Minibinder variants against a YceI-like protein from Alkalimonas

The binder covers a surface of the Alkalimonas YceI-like domain-containing protein that runs from a set of strands, across loops, to a helical patch where a tryptophan lies among acidic residues. It is a 65-residue minibinder that meets this surface with two helices. Nothing here has been assayed: all structures and effects on binding are computed predictions.

Target sequence: MKALFSSLALLVSLSTQASWQLDNSQSRLDFVSLKNEVAAEVHQFSQLKGHWQDDGSLSIEIAVAGLQTHIPIRDDRMWQYLFQLDDYPLITATGTVSPDAVADLAVGSSKSLRVPLQLTIVGQSQRVQSEVLVTRLGESTIQVHTQAPVMVNGAQFGLTEGLNRLRDLAGLQSINPMVPVTFTVRFEK

Starting binder sequence: SGLTDEHIEELERIGRRGRAGVSFQLRIAEDEGMTAAEAAREVRKVVDKFAQYQIDHLEEVARNQ

Co-folded model of the target and the binder:
Amino acid sequence: MKALFSSLALLVSLSTQASWQLDNSQSRLDFVSLKNEVAAEVHQFSQLKGHWQDDGSLSIEIAVAGLQTHIPIRDDRMWQYLFQLDDYPLITATGTVSPDAVADLAVGSSKSLRVPLQLTIVGQSQRVQSEVLVTRLGESTIQVHTQAPVMVNGAQFGLTEGLNRLRDLAGLQSINPMVPVTFTVRFEK
Amino acid sequence: SGLTDEHIEELERIGRRGRAGVSFQLRIAEDEGMTAAEAAREVRKVVDKFAQYQIDHLEEVARNQ
Repeated sequence: MKALFSSLALLVSLSTQASWQLDNSQSRLDFVSLKNEVAAEVHQFSQLKGHWQDDGSLSIEIAVAGLQTHIPIRDDRMWQYLFQLDDYPLITATGTVSPDAVADLAVGSSKSLRVPLQLTIVGQSQRVQSEVLVTRLGESTIQVHTQAPVMVNGAQFGLTEGLNRLRDLAGLQSINPMVPVTFTVRFEK
Repeated sequence: SGLTDEHIEELERIGRRGRAGVSFQLRIAEDEGMTAAEAAREVRKVVDKFAQYQIDHLEEVARNQ
């Protein structure tokens, strides 16, 4: 009789949904505009959020207000005529990547993946492929960066008219609707 | 006169866009578990960016008079 029947009924409640969360301060997304066929400029989106769940679902939000082209009137024109920020405040990318894809990745090692994403800009969705290098920086830290640029065709998102308006406002002969995108995103658990 | 109704509406749009940027920054701060002091520093960067855009817009209008 006695004594230590500690019933260990402790604890149980663990229903954690462990997810990897994007660390905005260690992440950035760049894109390239090509003007007059020969003049390339790099711009960025600096406000990102995202998570990658244990069930493999991946969701990234990119705030359109985070656009930085380093020319304020250009940012304003792109917000108004290209991205329509007042109506479409977010660009989103969603996909599915099994956590098993990186389960055996040792700290300090890297692995290439191809990640299909559904990209939504101004309410228009398209599938894109992202070739990325995933590096495990620590037991709870993974960094993902593009190994090859993601080629985004602005015409597929209905952006041709906005690009033409930007071209005309800037006095350019052309703005290429094909937009190379690169990113580094860091996830923490 | 110098500022038209259209100029004012453009500046007001930049202001609304700044509020959207702040709202998103607060969602980042929530997700990342920032302290209030950390969140204030990040929000200040967003506020300063959009205030500077309004000032730069006004300066561009002045140059085109």

Each design is made from the running best and compared with it. All mutations are in the binder.

The first design carries p.Lys49Arg in helix 2, where the binder's lysine hydrogen-bonds to the backbone of target Ala65 and Leu67 and rests against Trp79. If the binder takes on this mutation, its engagement is predicted to be enhanced, and the design becomes the running best. The arginine keeps those hydrogen bonds and lies against target Gln68 instead of Trp79. Its broader array of hydrogen-bond donors may suit the backbone carbonyls better.

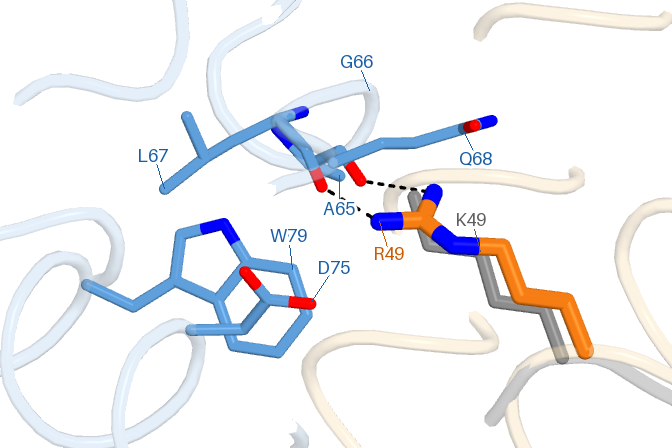
The p.Lys49Arg site, with the old side chain in gray, the new one in orange, and target residues including Ala65, Leu67, Gln68 and Trp79 in blue. Only one of the repeated predictions is pictured each time, with dashes for its possible hydrogen bonds; a bond that most other predictions lack is treated as absent in the text.

Also in helix 2, p.Tyr53Met replaces a ring that contacts target Pro72, Asp75 and Trp79 and hydrogen-bonds to Asp75. The predicted verdict is strongly detrimental. The variant cannot be placed reliably on the target, so its contacts are unknown. In this background, the binder may depend on the tyrosine's ring, its hydroxyl or both.

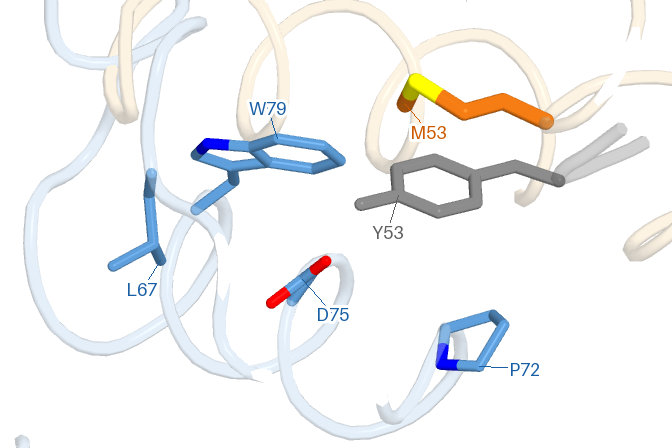
The p.Tyr53Met variant laid onto the earlier design's pose, beside target Pro72, Asp75 and Trp79.

In helix 1, p.Phe24Asp changes a residue seated on the target's strands against Gln47, Leu48, Lys49, Glu61, Ala63 and Leu90. With it applied, modelled binding is greatly reduced. No dependable bound arrangement emerges. Aspartate probably leaves the ring's space unfilled while bringing a negative charge close to target Glu61.

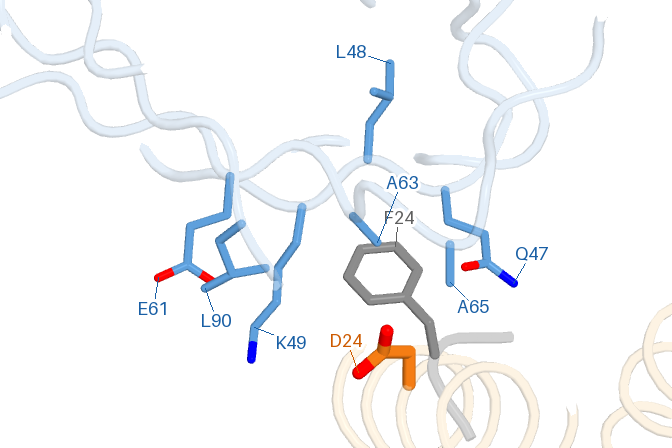
The p.Phe24Asp site among target Gln47, Lys49, Glu61, Ala63 and Leu90.

The mutation p.Gly21Ala adds a methyl group in helix 1, where the glycine makes a backbone hydrogen bond to target Gln47. It is expected to leave binding about as it is and is not kept. The hydrogen bond persists, while binder Arg13 loses its packing against target Gln80 and binder Phe50 loses touch with target Ala65. Alanine's preference for helices may offset these losses.

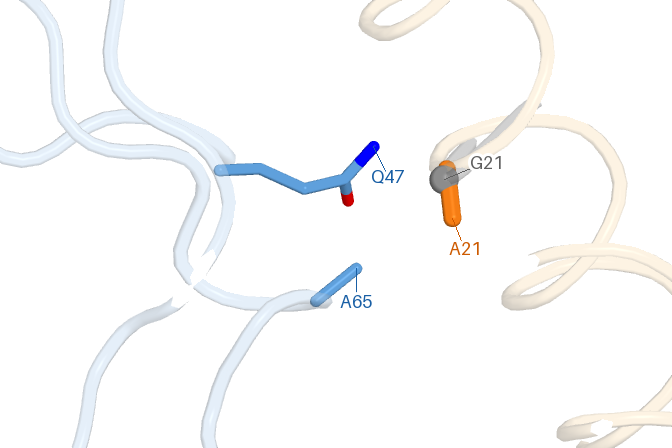
The p.Gly21Ala site with target Gln47 and Ala65.

A turn earlier, p.Arg17Tyr replaces an arginine that forms salt bridges with target Asp76 and Asp86 and leans on Trp79 and Leu85. If the binder takes on this mutation, its predicted engagement is greatly enhanced, so it joins p.Lys49Arg in the running best. The tyrosine gives up the salt bridges but stays against Trp79 and Leu85. Elsewhere, binder Arg49 gains contact with target Trp79, and binder Asp56 eases away from target Pro72. An aromatic ring plausibly covers this nonpolar patch better than a flexible, charged chain.

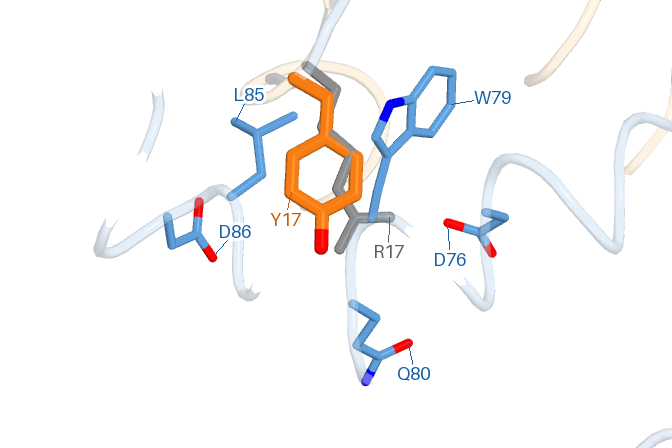
The p.Arg17Tyr site with target Asp76, Trp79, Leu85 and Asp86.

The next design combines p.Arg13Glu + p.Glu32Leu + p.Asp56Glu. In helix 1, Arg13 pairs with target Asp76 and both touches and hydrogen-bonds to Gln80, while Glu32 hydrogen-bonds to the backbone of target Asn24 near the similarly charged Asp23. In helix 2, Asp56 only grazes target Pro72. The computed verdict is strongly detrimental, and the binder has no reliable placement. Reversing the charge beside target Asp76 is a plausible cause, but this design cannot separate the three mutations.

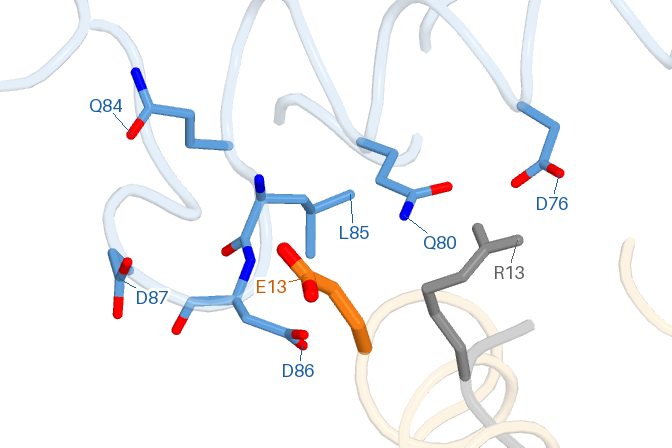
The p.Arg13Glu site, with the variant laid onto the earlier design's pose, near target Asp76, Gln80 and Asp86.

In helix 1, p.Arg16Tyr replaces an arginine that forms a salt bridge with Asp86 in a target loop. With it applied, predicted binding is reduced. The tyrosine merely lies against Asp86. Binder Ile28 gains contact with target Lys49, while binder Arg49 loses target Trp79. Packing a neutral ring against a carboxylate seems a poor exchange for a charge pair.

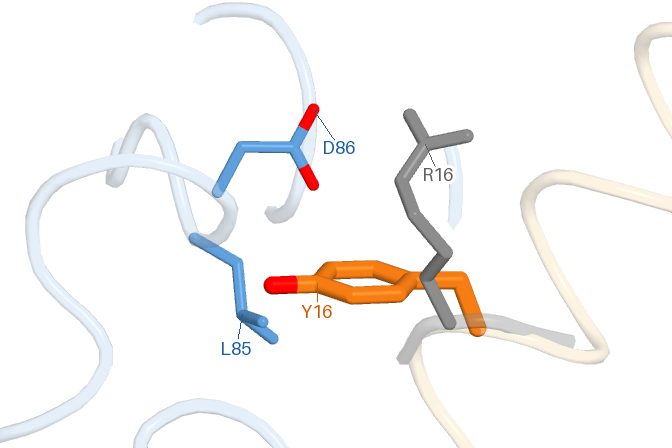
The p.Arg16Tyr site with target Leu85 and Asp86.

The mutation p.Phe24Arg replaces the ring that sits among target Gln47, Leu48, Lys49, Glu61, Ala63 and Leu90. It is expected to weaken binding severely. The arginine forms a salt bridge with Glu61 but keeps only the packing against Ala63 and Leu90, and it brings a positive charge near target Lys49. Binder Arg27 also loses that lysine, and binder Arg49 loses target Asp75 and Trp79. With both charges faring badly, this site appears to need broad nonpolar contact.

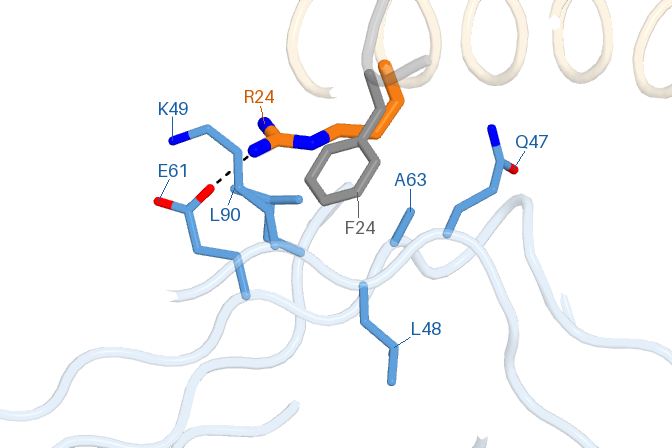
The p.Phe24Arg site among target Lys49, Glu61, Ala63 and Leu90.

Further along helix 1, p.Arg27Ala shortens a side chain that lies against target Lys49. If the binder takes on this mutation, its engagement is predicted to be preserved, and the running best stands. Alanine still touches the lysine, and binder Ile28 gains packing there as binder Asp31 loses it. The arginine's charged tip apparently adds little in this background.

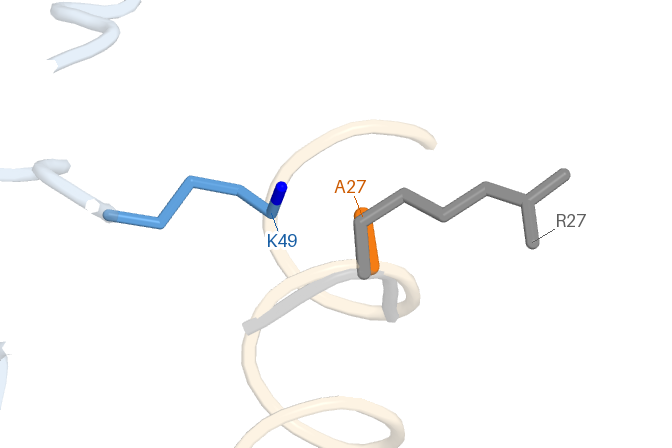
The p.Arg27Ala site with target Lys49.

On its own, p.Asp56Glu lengthens the helix 2 residue that brushes target Pro72. The predicted verdict is inconsequential, and the mutation is not kept. Glutamate makes equally faint contact, while binder Ile28 gains contact with target Lys49. This suggests that the earlier triple mutant suffered from its changes at position 13, position 32 or both.

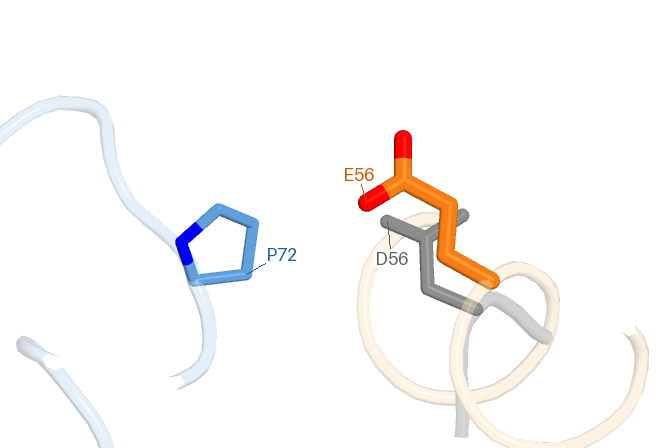
The p.Asp56Glu site with target Pro72.

Another design combines p.Glu10Lys + p.Asp31Ser + p.Tyr53Met. In helix 1, Glu10 has no lasting target contact, while Asp31 touches target Lys49 and forms a salt bridge with it. Binder Tyr53 meets target Pro72, Asp75 and Trp79, with a hydrogen bond to Asp75. With all three applied, modelled binding is enhanced, and this design becomes the running best.

Binder Lys10 just reaches target Asp76, Ser31 hydrogen-bonds to target Gln21 while staying against Lys49, and Met53 rests on target Pro72 and Trp79. No single mutation can take the credit. Methionine fares very badly at this position in the earlier background, so its effect seems to depend on context, perhaps on support from binder Tyr17 or the accompanying mutations.

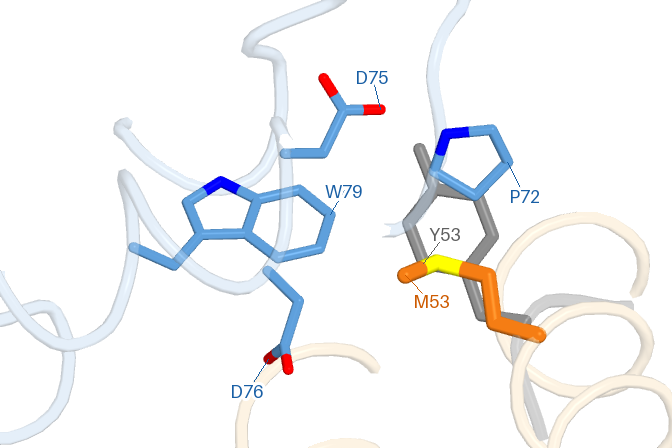
The p.Tyr53Met site with target Pro72, Asp75, Asp76 and Trp79.

In helix 2, p.Asp48Glu alters a residue with no persistent target contact. It is expected to leave binding as it is and is not carried forward. Glutamate likewise finds no partner, which probably explains the indifference, although binder Ser31 loses its packing against target Lys49.

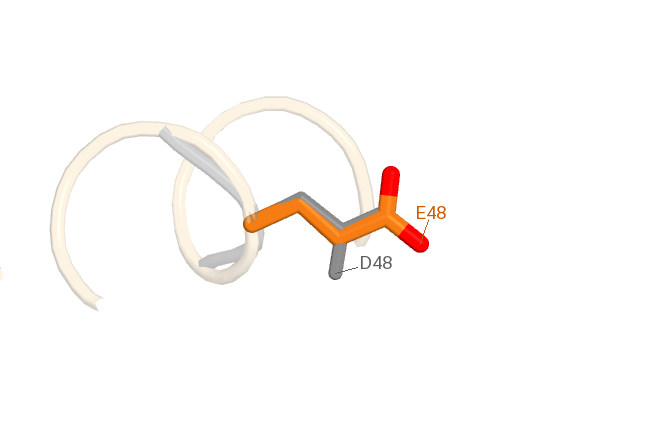
The p.Asp48Glu site, with no target residue close enough to be drawn.

The mutation p.Arg16Tyr returns in the updated running best, where the arginine still pairs with target Asp86. If the binder takes it on, engagement is predicted to be impaired. The ring now touches target Leu85 as well as Asp86, and binder Lys10 gains a salt bridge with target Asp76. These gains apparently fall short of replacing the charge pair at position 16.

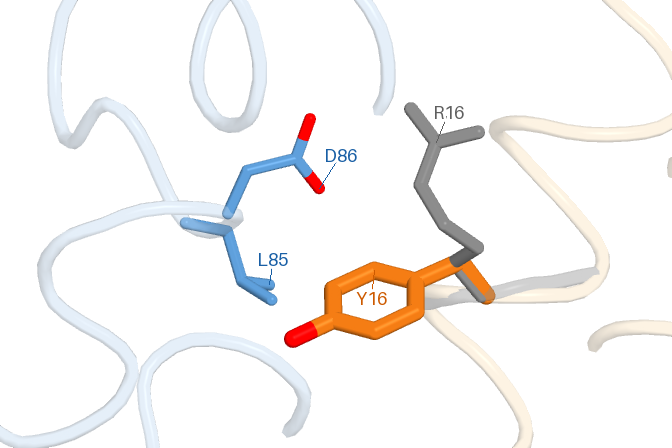
The p.Arg16Tyr site beside target Leu85 and Asp86.

In helix 1, p.Arg27Val replaces the arginine resting against target Lys49. The computed verdict is strongly detrimental. Valine keeps that contact, but binder Ser31 loses target Gln21 and Lys49, and binder Arg49 loses its hydrogen bond to the backbone of target Ala65. Since alanine is tolerated here in an earlier background, shortening alone is an unlikely explanation. Valine branches close to the backbone and may disturb the helix or its seating.

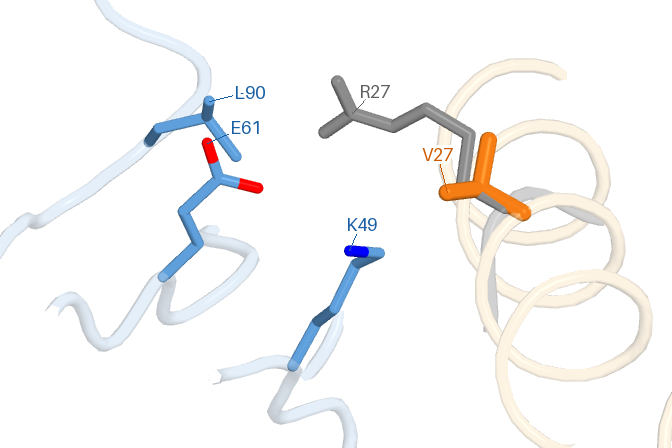
The p.Arg27Val site with target Lys49, Glu61 and Leu90.

The mutation p.Glu32Asn neutralizes a helix 1 residue that lies against the similarly charged target Asp23 and hydrogen-bonds to the backbone of Asn24. With it applied, predicted binding is maintained, and the running best is unchanged. Asparagine hydrogen-bonds to the backbone of target Leu22 and Asn24 but no longer rests on Asp23. Relief of repulsion and the added bond may roughly balance the lost packing.

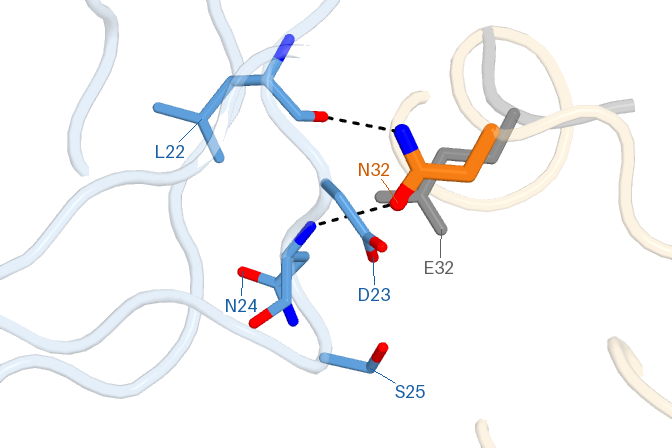
The p.Glu32Asn site with target Leu22, Asp23 and Asn24.

The best design overall carries p.Glu10Lys + p.Arg17Tyr + p.Asp31Ser + p.Lys49Arg + p.Tyr53Met and is predicted to bind far better than the starting design.

Final binder sequence: SGLTDEHIEKLERIGRYGRAGVSFQLRIAESEGMTAAEAAREVRKVVDRFAQMQIDHLEEVARNQ

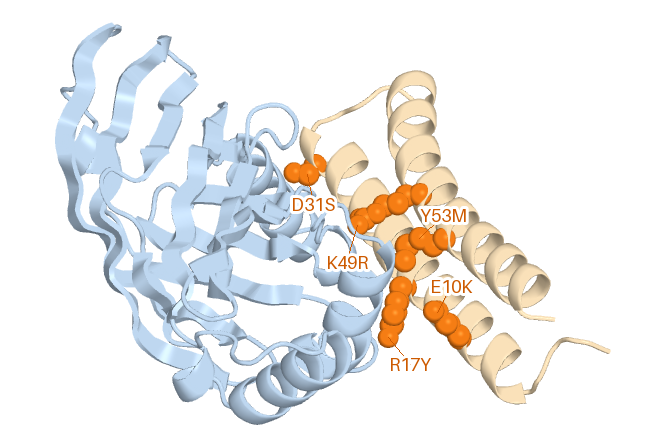
The whole final complex, with the target in pale blue, the binder in pale orange, and side chains that differ from the start as orange spheres.

The predictions favor a binder with aromatic anchors on helix 1: Phe24 on the target's strands and Tyr17 against target Trp79 and Leu85. Beside these, they favor positive charge facing the acidic residues, with binder Arg16 at target Asp86 and, less certainly, binder Arg13 at target Asp76. On helix 2, they prefer arginine to lysine at position 49, where it bonds to the backbone of target Ala65 and Leu67. Position 53 appears to need a side chain that covers target Pro72 and Trp79, with methionine serving only alongside other changes.

Alanine at binder position 21 or 27, asparagine at 32 and glutamate at 48 or 56 make little predicted difference. The changes to avoid are a charge of either sign at position 24, tyrosine in place of Arg16, valine at 27, and the pairing of glutamate at 13 with leucine at 32.